Side-chain substitutions in a minibinder against a DUF669 domain-containing protein

The site on this DUF669 domain-containing protein poses a problem of mixed chemistry. Lysines on its strands and loops lie among small polar groups and exposed hydrophobic side chains, while acidic residues line its helices. A binder must accommodate both charges and compensate the polar groups it takes out of water. All structures and binding effects described here are computed, not measured in a laboratory.

Target sequence: MSNVFAKFDKEFDVKGLREDLKNISTGDTEYKEVPLGTYEVKIEKLELAESKSGKPMVSCWMRILEGEYKNSILFMNQVIHTPYGLHMANEFLRSLESCIEVEFESFTQYHNMLLNIHEAIDETYEYAVEYGETKKGFKTFKIVEVFEVE

Starting binder, a helical protein of 94 residues: SLREAVRALKQADSEEERREAAREILQELGMLDEDFYEDAKGLSDAQIRDAAEDDFDYFYDDNILNRLGLSLSNEQFDITLDVWVQALIERRDQ

Folding the sequences together gives this model.
Amino acid sequence: MSNVFAKFDKEFDVKGLREDLKNISTGDTEYKEVPLGTYEVKIEKLELAESKSGKPMVSCWMRILEGEYKNSILFMNQVIHTPYGLHMANEFLRSLESCIEVEFESFTQYHNMLLNIHEAIDETYEYAVEYGETKKGFKTFKIVEVFEVE
Amino acid sequence: SLREAVRALKQADSEEERREAAREILQELGMLDEDFYEDAKGLSDAQIRDAAEDDFDYFYDDNILNRLGLSLSNEQFDITLDVWVQALIERRDQ
Repeated sequence: MSNVFAKFDKEFDVKGLREDLKNISTGDTEYKEVPLGTYEVKIEKLELAESKSGKPMVSCWMRILEGEYKNSILFMNQVIHTPYGLHMANEFLRSLESCIEVEFESFTQYHNMLLNIHEAIDETYEYAVEYGETKKGFKTFKIVEVFEVE
Repeated sequence: SLREAVRALKQADSEEERREAAREILQELGMLDEDFYEDAKGLSDAQIRDAAEDDFDYFYDDNILNRLGLSLSNEQFDITLDVWVQALIERRDQ
């Protein structure tokens, strides 16, 4: 039985298909592009991930809490294998006011630091984020206010 | 639309079709715009490829994976990056 269909597993991008299906299911309701502006958010995900081309990347999901775009997610990604990218990631992390010192000593240390930052802010803080865009279409994220969750 | 261009790449049956769909994806992302060509001036081929790889990683993740919920295979990603790098190099040399 499995041998009859094993050729399809080699012929098609099964990993990509599973990922596409998962994304469709999680977003089957109305998809609205979130316009630029300021939003109240919580940090739902903060982790060190691997980009498509194999680079270390900070991945942050900001869930919108109020208004017309409630429950939409703002996605931040920032490769950190360059000094500029690392600087940008560090400045964003510092703005979260986790009380954890943001430093880069190694990617293993940075991974653990992101886990600690996320644990410290999860269910503790919410943020006002200014969601912008550069001339070339790179999204920008500036934390402009920090709210303590009761 | 970007969604249509990505689907065209996924459905392409020849190298020519894949490269055509890849170019359409780049057009929809605005990556063939004058501002990107200006950034390539003064860079070597290797510098262009390095910068382009990072930028395409970003636009893929943001526009295709996260916003559309679609993914590209390694081959589809690589051919689209290659098409963009060649366009940047050709325009730099003009």

In the starting model, binder helix 4 lies across the target's strands and neighbouring loops. Helix 3 reaches target Lys135 and Lys136, while helix 1 and the loop after helix 4 meet target Asp20. All substitutions are in the binder, and each step is made from, and compared with, the best design so far.

Step 1, F36L/D54Q, gives a large predicted loss. Binder Phe36 in helix 3 rests against target Lys136, and binder Asp54 in helix 4 forms a salt bridge with target Lys55 and a hydrogen bond with His81. Leucine removes the aromatic face and glutamine the charge. The variant cannot be placed reliably on the target, so neither change can be singled out. The starting design is retained.

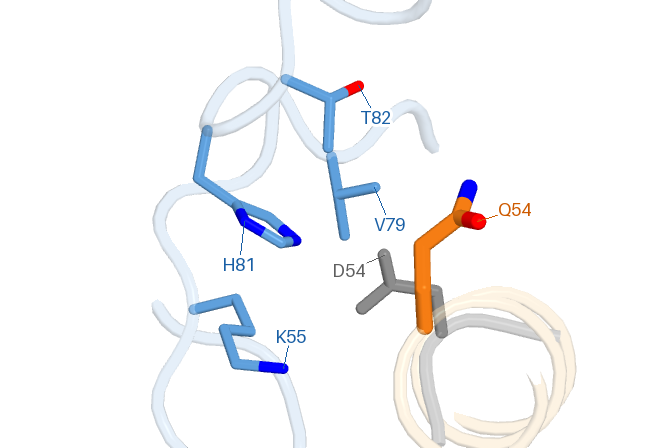
D54Q, overlaid on the earlier pose near target Lys55, Val79, His81 and Thr82, with the old side chain gray, the new one orange and target residues blue. The close-ups each come from a single predicted structure, whose polar contacts are dashed; a bond that most other predictions lack is treated as absent in the text.

Step 2, D57T/F77V, is predicted to be very harmful. Binder Asp57 in helix 4 hydrogen-bonds to target Ser51 and Ser53, including the latter's backbone, and binder Phe77 in helix 5 lies against target Lys52 and Ser53. Threonine probably cannot replace a carboxylate that accepts several hydrogen bonds, and valine has less reach than phenylalanine. No dependable binding mode emerges, and both are discarded.

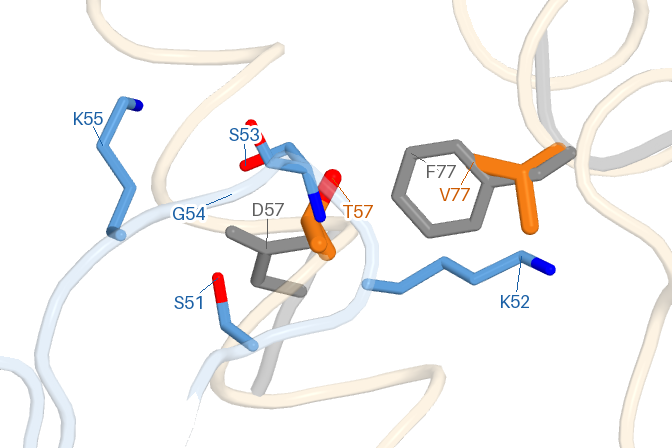
D57T/F77V, overlaid on the earlier pose beside target residues Ser51 through Lys55.

Step 3, D35E/D62T, brings a large predicted gain. In helix 3, binder Asp35 had a salt bridge with target Lys135, whereas Glu35 only grazes Lys135 and Lys136. In helix 4, binder Asp62 only brushed target Phe75, Asn77 and Lys139, whereas Thr62 hydrogen-bonds to Asn77. Binder Asn66 also gains a bond to Asn77, and Asp61 one to the target Lys52 backbone, although binder Tyr58 and Phe77 lose some packing. A neutral hydroxyl may suit this patch better than a poorly paired charge, but the two effects are not separated. Both substitutions are carried forward.

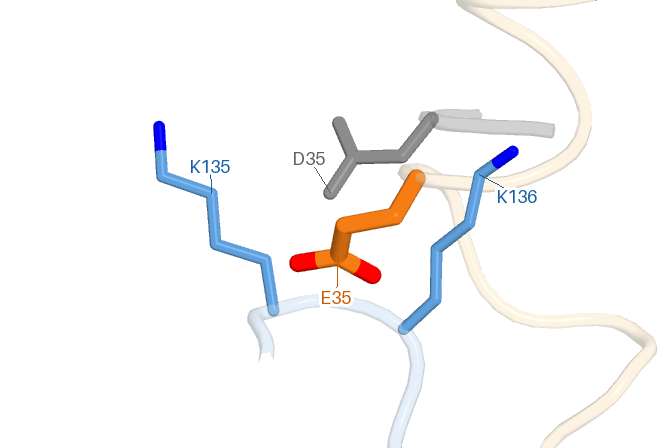
D35E beside target Lys135 and Lys136.

Step 4, R7P/D61V/G69A, produces a large predicted loss. Binder Asp61 had bonded to the target Lys52 backbone and touched Met57, and the backbone of binder loop residue Gly69 had bonded to target Asn23. Neither replacement holds a steady contact. Binder position 7 has none before or after, though proline could disturb helix 1. The binder shifts, losing the bonds from Thr62 and Asn66 to target Asn77. The step 3 design stands.

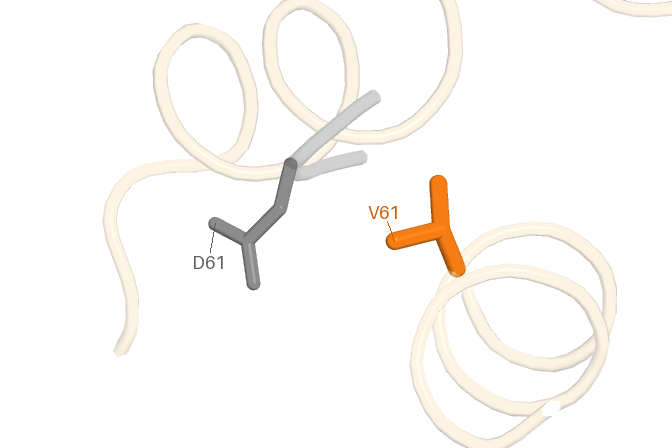
D61V, with the old binder overlaid on the new pose and no target residue near enough to draw.

Step 5, D39R/D57Y/L70T, is predicted to do great harm. Binder Asp39 in helix 3 pairs with target Lys136, so arginine would bring like charges together. Tyrosine may be too bulky for the place of binder Asp57 by the target serines, and threonine shortens binder loop residue Leu70, which rests on target Asp20. These explanations are tentative because the variant has no reliable pose, and it is set aside.

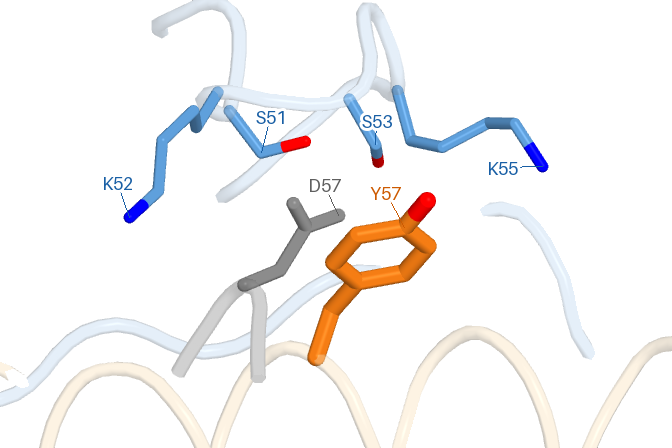
D57Y near target Ser51, Lys52, Ser53 and Lys55.

Step 6, R7F/D39Y/T62H, results in a large predicted loss. Binder Phe7 finds target Ile24, where arginine had no steady partner. Binder Tyr39 still lies against target Lys136 but cannot form the salt bridge, and His62 leans on target Lys139 instead of bonding to Asn77. The hydrogen bonds from binder Asp61 to the target Lys52 backbone and from Asn66 to Asn77 also disappear. The new packing apparently does not repay the lost polar pairs, and nothing is kept.

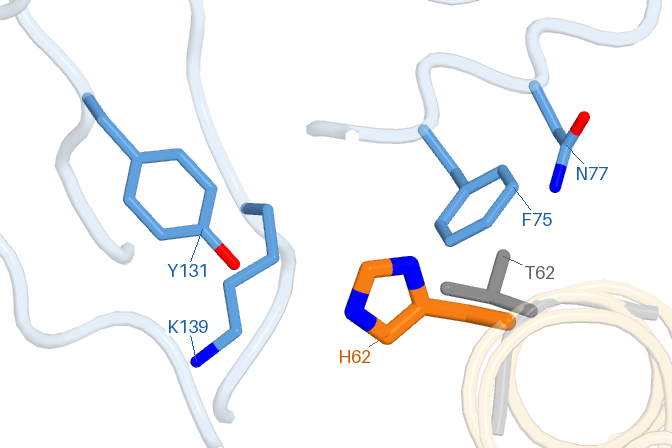
T62H among target Phe75, Asn77, Tyr131 and Lys139.

Step 7, R67W/L68Y, is predicted to be harmless but leaves binding about the same. Binder Arg67, late in helix 4, sat near the like charge of target Lys139; tryptophan instead spreads over target Tyr31, Glu33, Val34 and Phe75. Binder Tyr68 skims target Tyr31 and Glu33, where leucine had no steady contact, while binder Leu70 loses its packing on target Asp20. This edge seems to tolerate large rings without rewarding them. The step 3 design remains the best so far.

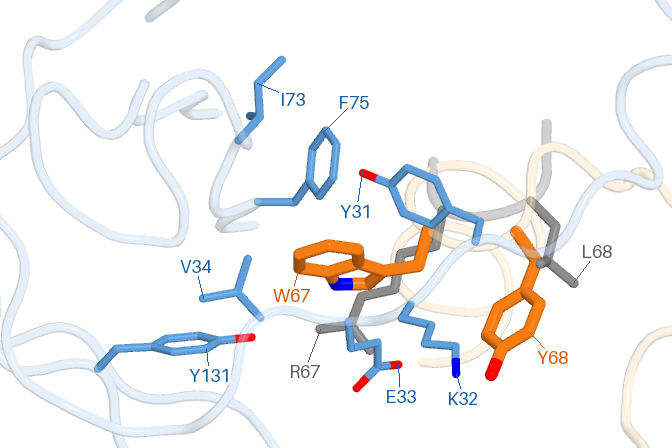
R67W/L68Y near target Tyr31, Glu33, Val34 and Phe75.

Step 8, K10H/F36D/G69T, leads to a large predicted loss. Binder Lys10 in helix 1 gives up its salt bridge with target Asp20, Phe36 its packing on target Lys136, and Gly69 its backbone bond to target Asn23. None of the replacements engages the target steadily, even though Asp36 could in principle attract a lysine. Like alanine earlier, threonine may disfavor a loop shape open to glycine. A new bond from binder Arg67 to target Tyr31 does not rescue the variant, which is dropped.

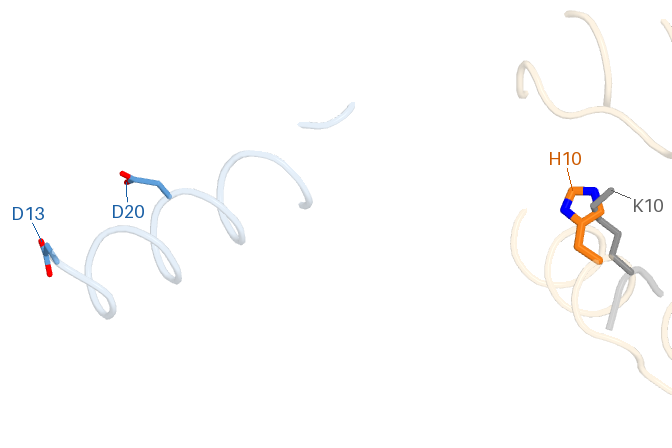
K10H near target Asp13 and Asp20.

Step 9, Y58L/L70V, is predicted to be strongly harmful. Binder Tyr58 in helix 4 lies against target Phe138 and hydrogen-bonds to the Lys139 backbone. Leucine packs against target Asn77, Gln78 and Phe138 but has no group to make that bond. Binder Val70 only brushes target Asp20 and Asn23, and Asp61 loses its bond to the target Lys52 backbone. Hydrophobic contact alone may be insufficient at position 58, though valine could share the blame. Neither is adopted.

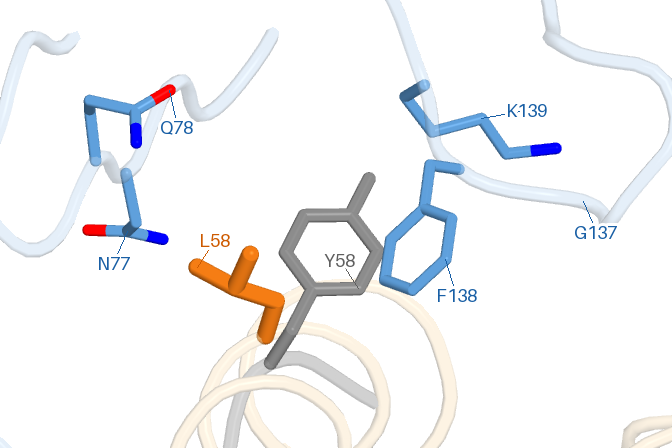
Y58L beside target Asn77, Gln78, Phe138 and Lys139.

Step 10, E53S/Y58L/S73G, carries a large predicted loss. Serine at binder position 53 in helix 4 gives up glutamate's salt bridge with target Lys55 and most of its contact with target Ser53. Binder Leu58 packs on target Gln78, Val79 and Phe138, again without the backbone bond, and loop residue Gly73 loses serine's faint contacts. The pose moves, and binder Tyr60 slips off target Lys52, suggesting that helix 4 has lost its seating. The step 3 design is retained.

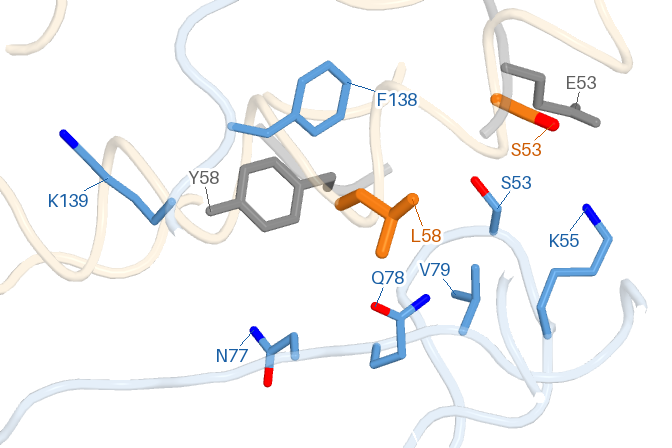
Y58L/E53S near target Ser53, Lys55, Gln78, Val79 and Phe138.

Step 11, D33S/D61N, yields a clear predicted gain. Binder loop position 33 has no steady target contact with either side chain. Binder Asn61 keeps aspartate's packing on target Met57 and now touches and hydrogen-bonds to Asn77, in place of the bond to the Lys52 backbone. An amide can both donate and accept hydrogen bonds and costs less to bury than a carboxylate, which may explain the gain, although an indirect effect of Ser33 remains possible. Both join the best design so far.

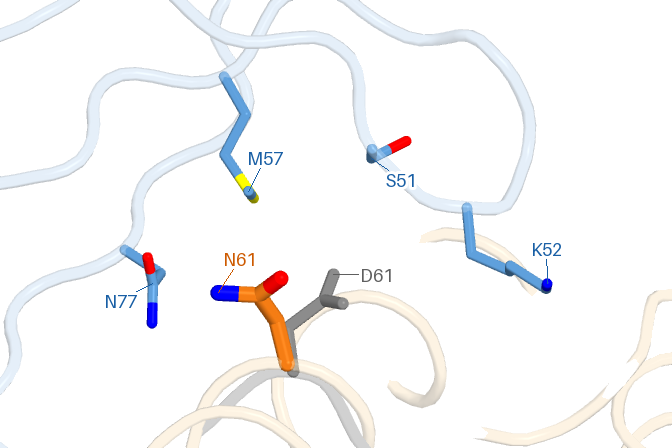
D61N among target Ser51, Lys52, Met57 and Asn77.

Step 12, E53L/L70M/W84F, is predicted to be plainly helpful. Binder Leu53 keeps the packing on target Ser53 without the salt bridge to Lys55, so that charge pair appears dispensable. Flexible binder Met70 settles against target Asp20, which leucine by now only grazed. Binder position 84 in helix 5 has no steady target contact before or after. Binder Asp55 gains a salt bridge with target Lys136, while Asp54 loses its bonds to target Lys55 and His81. The credit cannot be apportioned, and all three are carried forward.

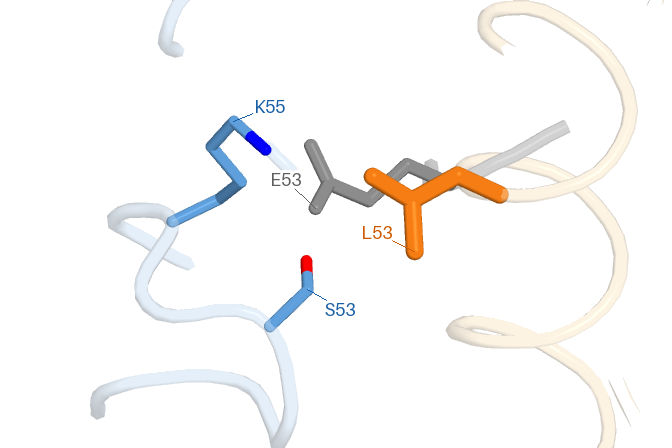
E53L beside target Ser53 and Lys55.

Step 13, Y58A/S71H/S73M, incurs a large predicted loss. Binder Ala58 hardly reaches target Phe138 and cannot make tyrosine's bond to the Lys139 backbone. In the binder loop, His71 packs on target Asp20 more than serine did, while Met73, like serine, only skims target Lys52. The binder shifts, with Asp57 losing its packing on target Ser53 and Tyr60 on Lys52. The missing tyrosine is a plausible cause, and the step 12 design stands.

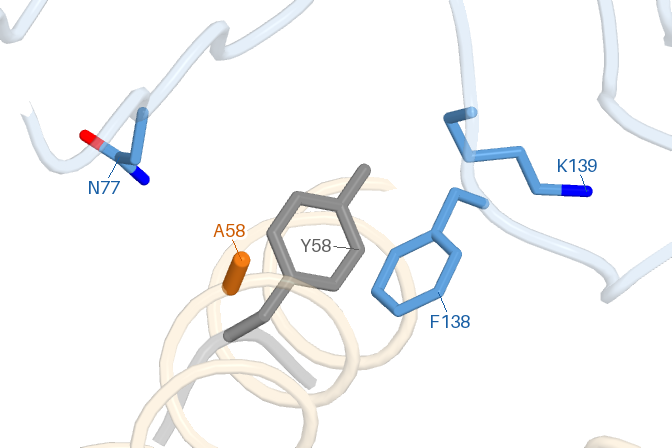
Y58A near target Asn77, Phe138 and Lys139.

Step 14, D55E/M70F, is predicted to be very harmful. Binder Glu55 in helix 4 preserves aspartate's salt bridge with target Lys136 and its packing on Phe138. Binder Phe70 only brushes target Asp20 and Asn23, perhaps because a rigid ring fits less readily than methionine. These modest contact changes do not explain the size of the loss. Both substitutions are discarded.

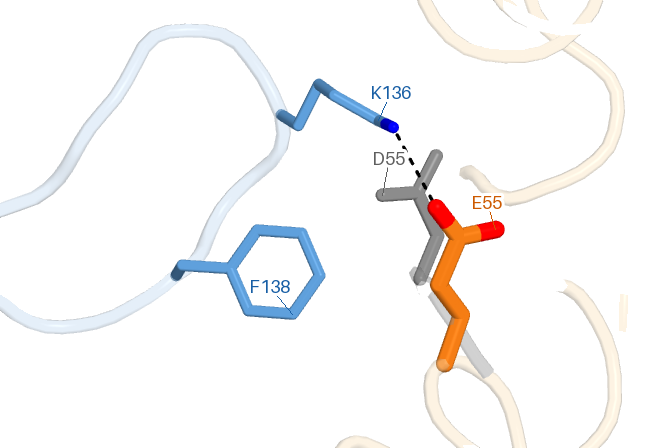
D55E beside target Lys136 and Phe138.

Step 15, D39L/Y58N, gives a large predicted loss. Leucine removes the charge that binder Asp39 offers target Lys136. Asparagine is polar, but probably too short to replace binder Tyr58 against target Phe138 and the Lys139 backbone. The variant finds no trustworthy placement, so its contacts are unknown, and it is not kept.

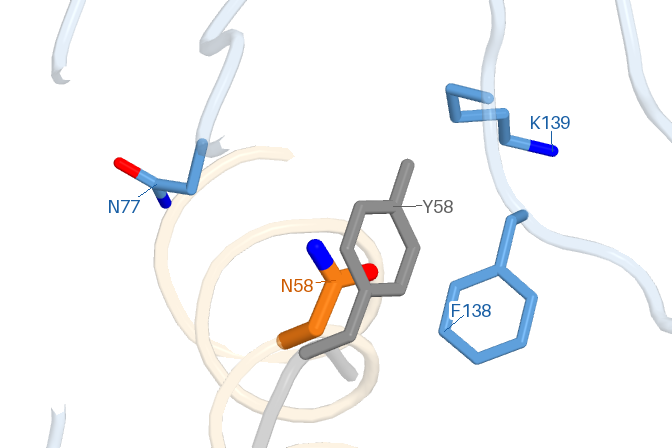
Y58N near target Asn77, Phe138 and Lys139.

Step 16, Y60I/R67Q, is predicted to cause substantial harm. Binder Ile60 in helix 4 still packs on target Lys52, as tyrosine did. Binder Arg67, which in this design pairs with target Glu33, becomes a glutamine that only grazes target Tyr31 and Phe75. Binder Thr62 and Asn66 lose their bonds to target Asn77, although the Asn61 backbone gains one. Since tryptophan was tolerated at position 67 earlier, this rearrangement may matter more than the lost charge. Neither substitution is adopted.

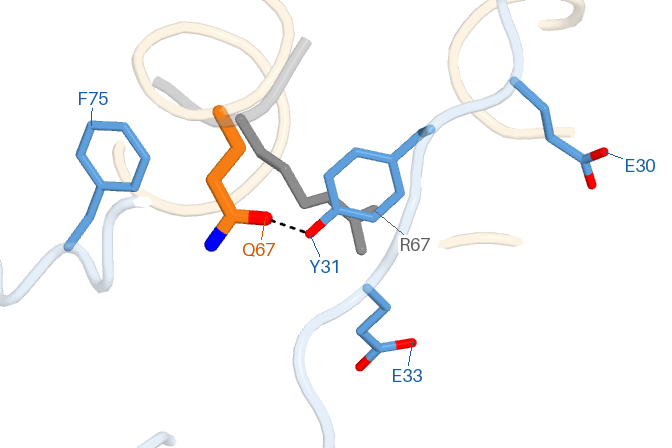
R67Q near target Glu30, Tyr31, Glu33 and Phe75.

The best design overall is that of step 12, carrying D33S/D35E/E53L/D61N/D62T/L70M/W84F. It shows a large predicted gain over the start, and its interface is modelled with confidence.

Final binder: SLREAVRALKQADSEEERREAAREILQELGMLSEEFYEDAKGLSDAQIRDAALDDFDYFYNTNILNRLGMSLSNEQFDITLDVFVQALIERRDQ

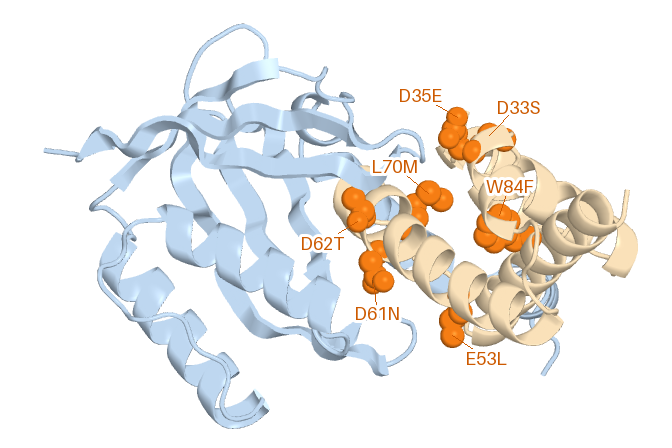
The whole final complex, with the target pale blue, the binder pale orange and side chains that differ from the start as orange spheres.

The predictions favor a binder whose helix 4 carries the interface, with the caution that no substitution was tested alone. They favor Asp57 for the target's Ser51–Ser53 segment, and Tyr58 for both target Phe138 and the Lys139 backbone. At the center they prefer compact, neutral polar side chains: binder Asn61, which in the final model bonds to the target Lys52 backbone, and Thr62 and Asn66 facing target Asn77. Binder Asp39 and Asp55 supply negative charge to target Lys136, while aromatic Phe36, Phe59, Tyr60 and Phe77 cover target Lys136, Phe138 and Lys52. Toward the edges, they favor leucine at binder position 53, glycine at 69 and methionine at 70, with arginine or tryptophan tolerated at 67. They argue against removing the acid at 39 or 57, shrinking Tyr58, adding a side chain at 69, placing branched or aromatic replacements at 70, and trading the central hydrogen bonds for extra packing.